# Design review: a minibinder against a bacterial branched-chain-amino-acid aminotransferase

The starting design is an 84-residue minibinder that rests two helices and nearby loops against a helix near the C-terminus of its target, a bacterial branched-chain-amino-acid aminotransferase.

Target sequence: MKIAVTKAPPEARREKPANGEKLGFGNRFSDHMFIMDYARGEWRAPRIVPYGPLSLPPSSMVLHYGQEIFEGLKAYYAGDGSVCLFRPEKNAERMNRSAARMCMPGIPPADHVRAIRELVSLDREWIPREQGASLYIRPTMIGTEAGLGVRPSAEYIFFIITGPVGAYYARGFDPVRILVEEQYVRAARGGVGEAKTGGNYAASLLAAKNAREKGFDQVLWLDAAGHRYVEEVGTMNIFFVLRGELVTPPLSGSILPGVTRDTVLTLAREWKIPVAERPVDIEEVLKGAGDGTLTEAFGSGTAAVISPVGAFSFRGKEVAVNGGKAGDLAVRLFREITGIQYGEKKDRHGWIHRVE

Starting design: SEFSDFTEDEKELVDRMEDLYFATQALKNEEGLSDEELAELQKEAYQELFGPDADEDDLIDFLRRFAKMYPNFDAESVIAALRS

The predicted pose of the binder on its target:
Amino acid sequence: MKIAVTKAPPEARREKPANGEKLGFGNRFSDHMFIMDYARGEWRAPRIVPYGPLSLPPSSMVLHYGQEIFEGLKAYYAGDGSVCLFRPEKNAERMNRSAARMCMPGIPPADHVRAIRELVSLDREWIPREQGASLYIRPTMIGTEAGLGVRPSAEYIFFIITGPVGAYYARGFDPVRILVEEQYVRAARGGVGEAKTGGNYAASLLAAKNAREKGFDQVLWLDAAGHRYVEEVGTMNIFFVLRGELVTPPLSGSILPGVTRDTVLTLAREWKIPVAERPVDIEEVLKGAGDGTLTEAFGSGTAAVISPVGAFSFRGKEVAVNGGKAGDLAVRLFREITGIQYGEKKDRHGWIHRVE
Amino acid sequence: SEFSDFTEDEKELVDRMEDLYFATQALKNEEGLSDEELAELQKEAYQELFGPDADEDDLIDFLRRFAKMYPNFDAESVIAALRS
């Protein structure tokens, strides 16, 4: 794939963060973006251009039926001055699985990763140097055929935008308080929970808003069938340490197959920690927190890496996990994964892809 | 945060101490060691890591900083074993 590059002229350059400026998440965008178009059965015109608006007719099918998928990953400025990506092929492969679920075209993973590498290389000065900060990368595909018929679009745009982000945590690596959701679900079996599609995130907004109004940080999602079995926490996969075993719900079609989830499982097995991918009953979690057999719980995802849980609240009753403290495994995983991402720990698995 | 209590020069040592912490915990569970046996095992492992000429006060300071990172690590039991 040959990518045409049009650099932003000086007057179109965007304001970079000031030294020491506190970065948020997803509210600052870099100078350039990647775009290519799908029409007549093939991908066309791969290019990097200045960051700018997309021009879409109001009849574009994504605006009506939500045929949209996306990815999320980061570029890191390593201690040796190199720019690194973490397992970017996994994001590219997962986007193709989301595309298949949503009747959208695939992109060869090598072309997807190449587009990321060339865009990040061009905008490398946007990668923050502060501890925990990174360049967030958002690949997105939308169905753009003009029409109101309910069918797969014949036309698509794939684009990648980037932007500097700070550390995910509002309060550092402090454990979060979780509200167990009793009414709403994130996804159902036979639905689209295994796809990274915008509709799943839009559907979560009311439950998340209600939880924050009650003083909780995140929502624990239960299964759609019986509100019995744990699925995800907020926008993250969830893990439990029960009687010394690392447990996470299986990938059953209603759970997003997280790249960080896979990373956690790989490291835990390497460290000889017993691992089970099995259904997790919410009552088992609560009982374990109460009697001490649940020693840790944590979320995993690209933004947070690891998010330790300090408490669960279910039916108005709150129970602490590990006395409200982050657990040892959560700390170890966070240090290992971030250490690899920033080039501070040895990459024994070939997870790092250097951009420069 | 607790992760920033260590200097750049100390990062490799922190990584090795972390490996030993988890290795000794695993051995405790497999062998059924008492808390006192674990503390003695950890004392020996950390003395070896720091070397025979290491200042005890530096080791004690390092153990206490490490406990901030891993709150379930019982640094004071290891320190008691060092002083016995």

The target helix presents Asp328, Val331, Arg332 and Arg335, with Lys345 on a loop nearby. The binder packs against this mostly charged surface with Phe3, Tyr21, Phe22, Met69, Tyr70 and Asn72, while its Asp15 and Glu18 form salt bridges. All structures described here, and all gains, losses and neutral effects, are computational estimates rather than measurements. Each mutant is compared with its parent sequence, the best design up to that point.

## 1. E18Q + M69G

Glu18, on binder helix 1, packs against target Arg335 and forms salt bridges with it and Lys345. Met69, on binder helix 3, also lies against Arg335. What the pair does is reduce predicted binding, so the parent stays.

The mutant has no reliable pose from which to read contacts. Glutamine removes a charge and glycine removes a side chain, and either loss could be responsible.

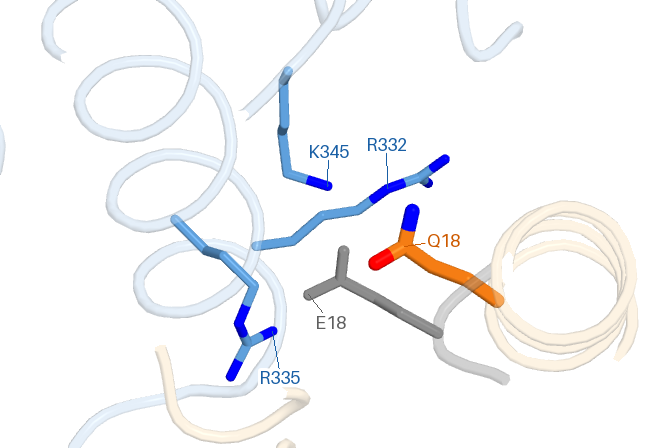
E18Q, with the old side chain gray, the new one orange, and target Arg332, Arg335 and Lys345 blue. Only one of the repeated predictions is pictured each time, with dashes for its possible hydrogen bonds; the description keeps to bonds found in a majority of the models.

## 2. M69S

Here only the binder methionine beside target Arg335 changes, to a small polar residue. In the M69S mutant, the modelled association is much weaker than in the parent.

Its placement on the target is uncertain. Serine is probably too short to cover the arginine's aliphatic stem, although size does not explain why the glycine-bearing double mutant suffers less.

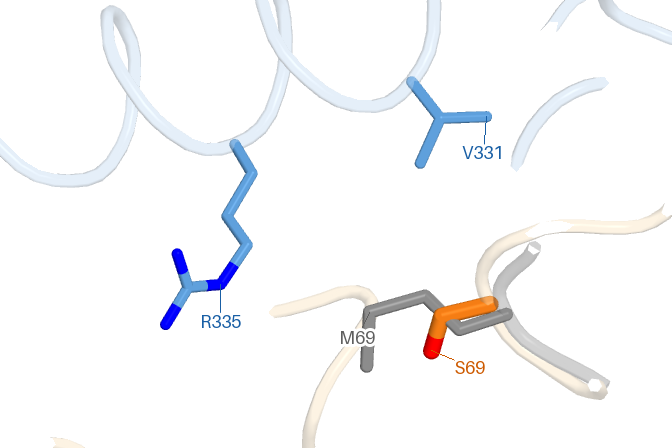
M69S beside target Val331 and Arg335.

## 3. M69D

Binder Met69 becomes aspartate, placing a negative charge where it packed against target Arg335. Predicted binding after M69D is far weaker, and the mutation is dropped.

No dependable pose emerges. An opposite charge on a short side chain apparently cannot substitute for methionine's long, flexible, nonpolar surface.

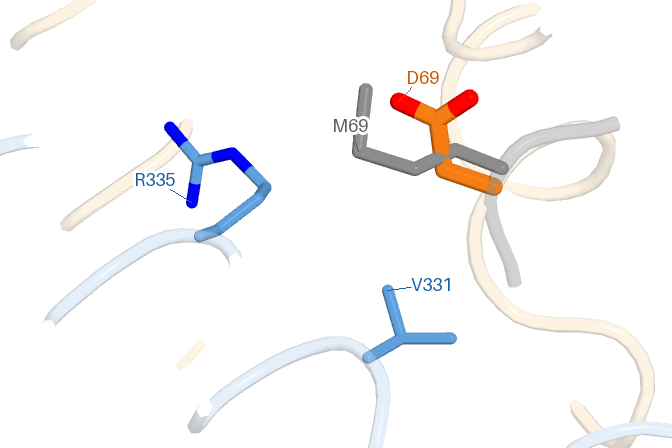
M69D beside target Val331 and Arg335.

## 4. E18D + F22G

Both mutations fall on binder helix 1, where Glu18 pairs with target Arg335 and Lys345, and Phe22 lies across target Asp328 and Arg332. Put simply, this binder is expected to stick much less tightly.

The new contacts cannot be assigned. Aspartate keeps the charge with less reach, while glycine deletes the ring and may loosen the helix. Their effects cannot be separated here.

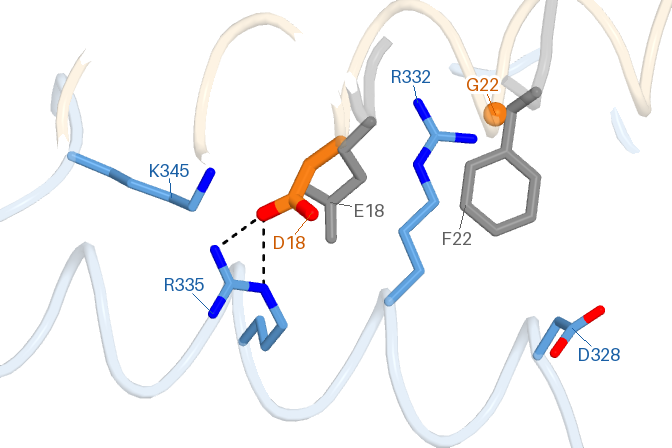
E18D + F22G with target Asp328, Arg332, Arg335 and Lys345.

## 5. N72G

Asn72, a binder loop residue resting against target Asp328, loses its side chain. The computed verdict on N72G is roughly neutral for binding, and the parent is retained.

Gly72 hydrogen-bonds to Asp328 through its backbone. That contact needs no side chain, which may be why asparagine is dispensable.

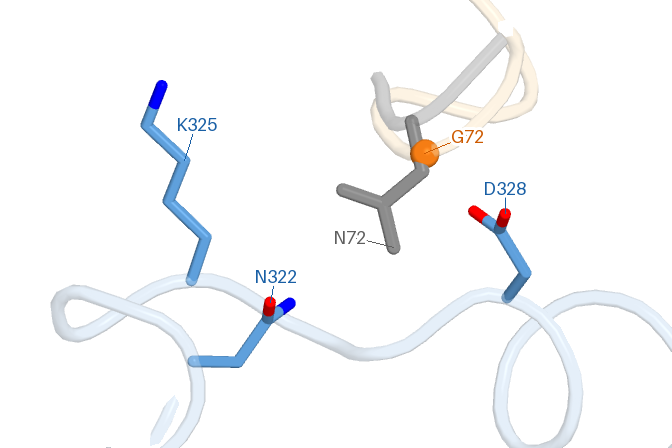
N72G with target Asn322, Lys325 and Asp328.

## 6. F3Y + F22L

Phe3, in the binder's N-terminal loop, touches target Val331, Phe334 and Arg335, while binder Phe22 covers Asp328 and Arg332. The predicted effect of F3Y + F22L is to reduce binding sharply.

The complex cannot be modelled with confidence. Tyrosine brings a hydroxyl to a partly nonpolar patch, and leucine replaces a flat ring with a smaller, branched group. Either could disturb the fit.

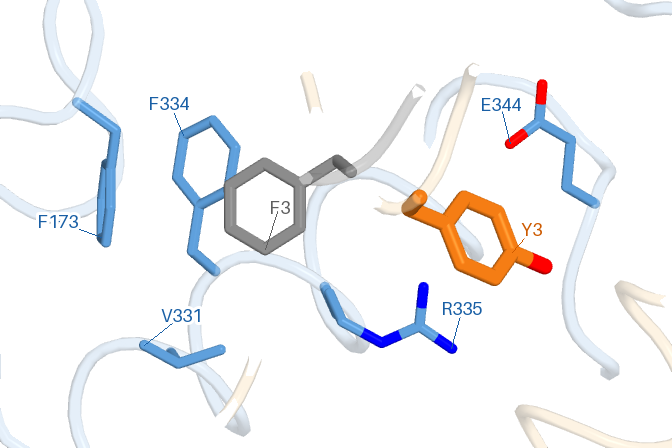
F3Y, with the mutant overlaid on the parent's pose, near target Phe173, Val331, Phe334, Arg335 and Glu344.

## 7. E18D + F22D

Aspartate replaces both binder Glu18, the partner of target Arg335 and Lys345, and binder Phe22, the ring over Asp328 and Arg332. In this mutant, the predicted hold on the target is far weaker than the parent's.

There is no trustworthy pose. Asp22 might in principle pair with Arg332, but it gives up the ring's packing and risks repulsion from Asp328. The shorter acid at position 18 may also contribute.

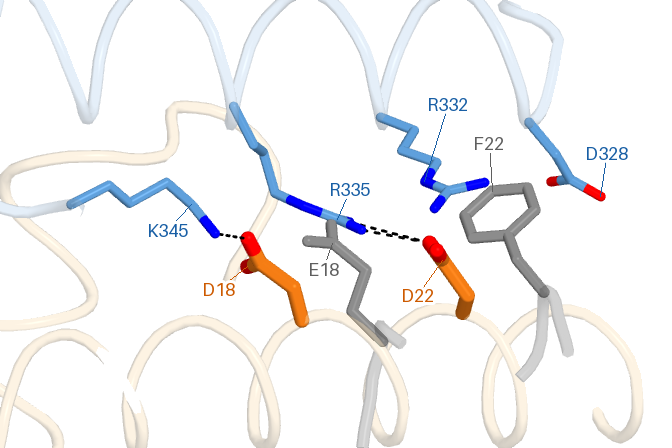
E18D + F22D with target Asp328, Arg332, Arg335 and Lys345.

## 8. E18R + P52D

E18R reverses the binder charge facing target Arg335 and Lys345, and P52D alters a binder loop residue with no persistent target contact. Computed binding after these mutations is much weaker.

The binding geometry is unresolved. Repulsion between Arg18 and the target's basic residues is a plausible cause, though losing the proline could also change the binder's loop.

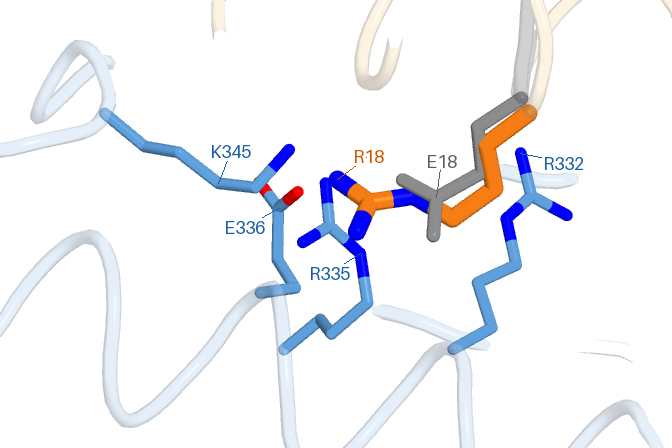
E18R, with the mutant overlaid on the parent's pose, near target Arg332, Arg335, Glu336 and Lys345.

## 9. F3Y + F22Y

Two binder rings each gain a hydroxyl: Phe3, against target Val331, Phe334 and Arg335, and Phe22, against Asp328 and Arg332. In short, the mutant is predicted to stick far less tightly.

No clear pose shows why. Both positions remain aromatic, so at least one seems to tolerate the added bulk or polarity poorly.

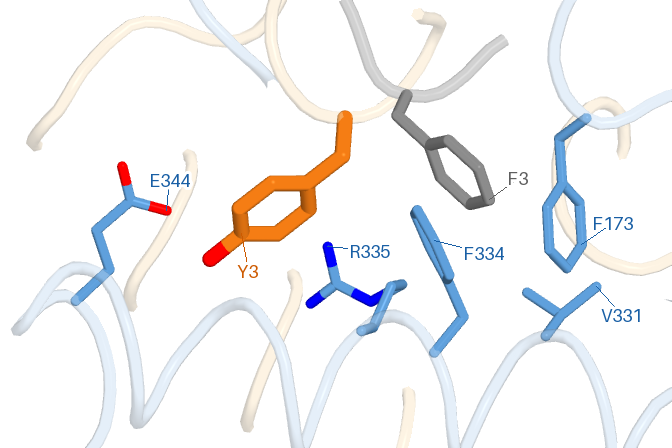
F3Y, with this mutant superimposed on the parent's pose, near target Phe173, Val331, Phe334, Arg335 and Glu344.

## 10. Y70W

Binder loop residue Tyr70 nestles among target Asp328, Val331 and Arg332 and hydrogen-bonds to the Arg332 backbone. The computed verdict on Y70W is strongly destabilizing for binding.

Tryptophan's contacts are uncertain. It lacks the hydroxyl, and its larger ring system may not fit the same space.

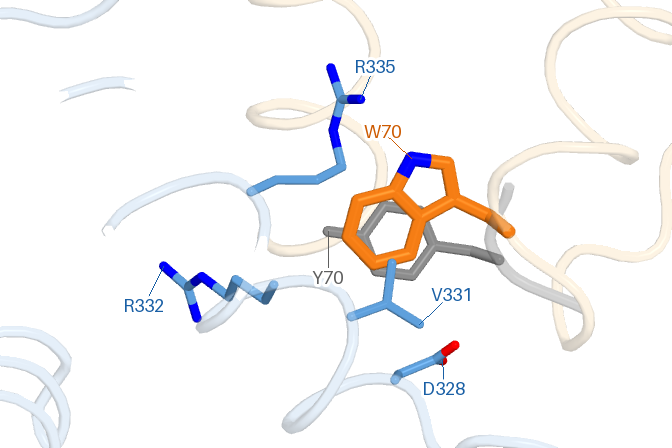
Y70W with target Asp328, Val331, Arg332 and Arg335.

## 11. E18Y + F22M

Binder Glu18, which bridges to target Arg335 and Lys345, becomes aromatic, while Phe22 trades its ring over Asp328 and Arg332 for a flexible chain. What these mutations do is greatly reduce predicted binding, leaving the starting design as parent.

Again the pose is unreliable. Loss of the acid, the ring or both could account for the result.

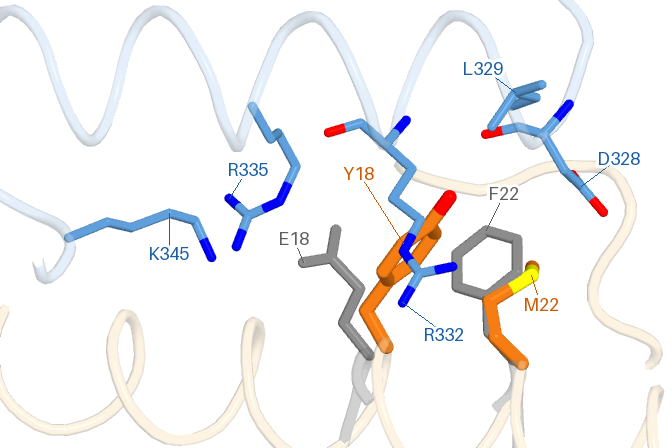
E18Y + F22M, overlaid on the parent's pose, with target Asp328, Leu329, Arg332, Arg335 and Lys345.

## 12. A23P + Q25L

Ala23 and Gln25 lie on binder helix 1, and neither touches the target consistently. In the A23P + Q25L mutant, modelled binding is far stronger than before, and this becomes the parent sequence.

The new residues only graze the target, Pro23 at Trp271 and Lys272, and Leu25 at Gly244. However, the binder shifts position. Its Glu18 gains packing and a salt bridge with target Arg332, its Ala26 settles against Gly244, and its Asp15 loses the salt bridge to Arg335.

The gain probably comes from this repositioning. Proline can bend a helix and leucine adds nonpolar surface, but neither mutation is tested alone.

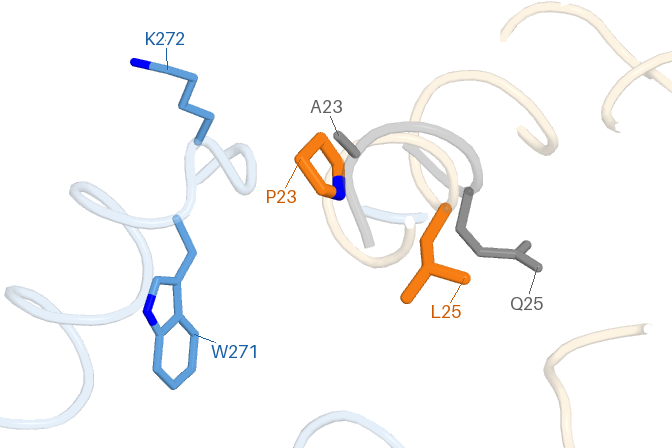
A23P + Q25L, with the old binder overlaid on the new pose, near target Trp271 and Lys272.

## 13. F3D + N72S

In the new parent, binder Phe3 rests on target Val331 and Arg335. Binder Asn72 hydrogen-bonds to Asn322 and meets Asp328 through packing and a backbone hydrogen bond. Predicted binding after F3D + N72S is stronger, and both mutations are carried forward.

Asp3 forms a salt bridge with Arg335, and Ser72 keeps only the backbone bond to Asp328. Binder Ala26 and Asn29 lose their packing against target Pro274 and Arg243, respectively. An acid plausibly suits this basic patch, though the serine may share the credit.

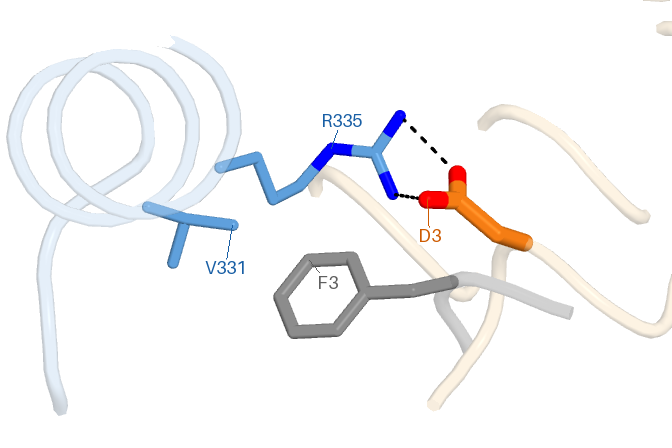
F3D beside target Val331 and Arg335.

## 14. E30G

Glu30, on binder helix 1, only brushes target loop residues Arg243 and Gly244. Put simply, E30G is predicted to make the binder stick more tightly, and it is kept.

Gly30 touches the same residues just as lightly. Two salt bridges disappear, from binder Asp3 to target Arg335 and from binder Asp15 to target Lys345. The contacts do not explain the gain.

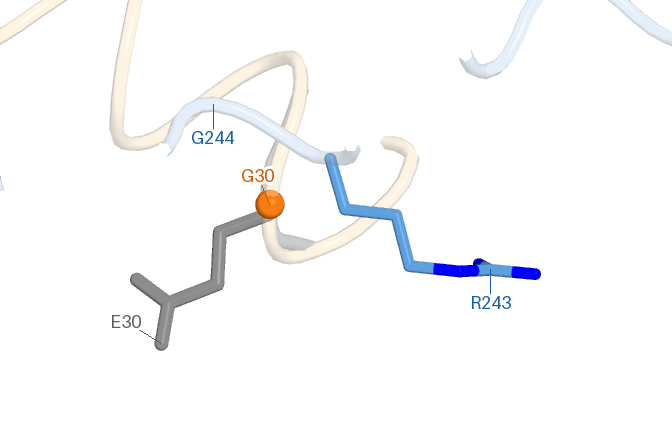
E30G beside target Arg243 and Gly244.

## The resulting design

The best design carries F3D + A23P + Q25L + E30G + N72S. It is predicted to bind far better than the start, with a confidently modelled interface.

Final sequence: SEDSDFTEDEKELVDRMEDLYFPTLALKNGEGLSDEELAELQKEAYQELFGPDADEDDLIDFLRRFAKMYPSFDAESVIAALRS

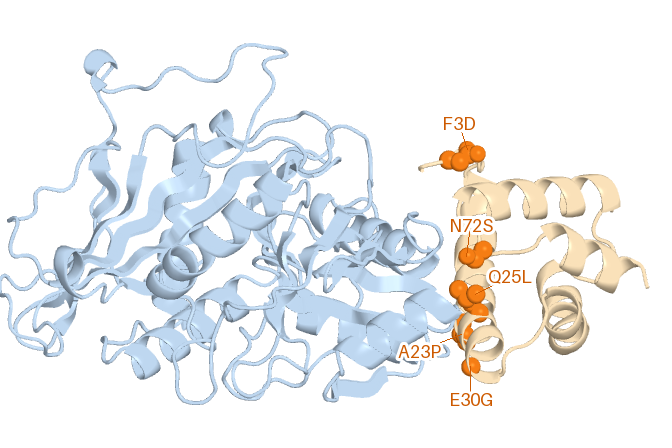
The final complex, with the target pale blue, the binder pale orange and side chains that differ from the start as orange spheres.

## What this target wants from a binder

The predictions favor aromatic packing around target Asp328 and Arg332. In the final model, binder Phe22 contacts both, along with Ile273 and Leu329. Binder Tyr70 covers both and Val331, and Tyr21 hydrogen-bonds to Asp328. Beside these rings, the binder's acidic Glu18 and Asp19 pair with Arg332, and its long, nonpolar Met69 lies against Arg335.

At the edges, small residues appear sufficient: binder Ala26 meets target Gly244, and position 72 reaches Asp328 through its backbone. The predictions also favor binder Pro23 with Leu25, Asp3 with Ser72, and Gly30, so positions with little direct contact deserve attention.

They disfavor short polar residues at binder position 69 and tryptophan at 70. Every mutant that alters Glu18 or Phe22 also loses predicted binding. Keeping both is the cautious choice, although neither is changed alone and all of these losses are computed against the starting design.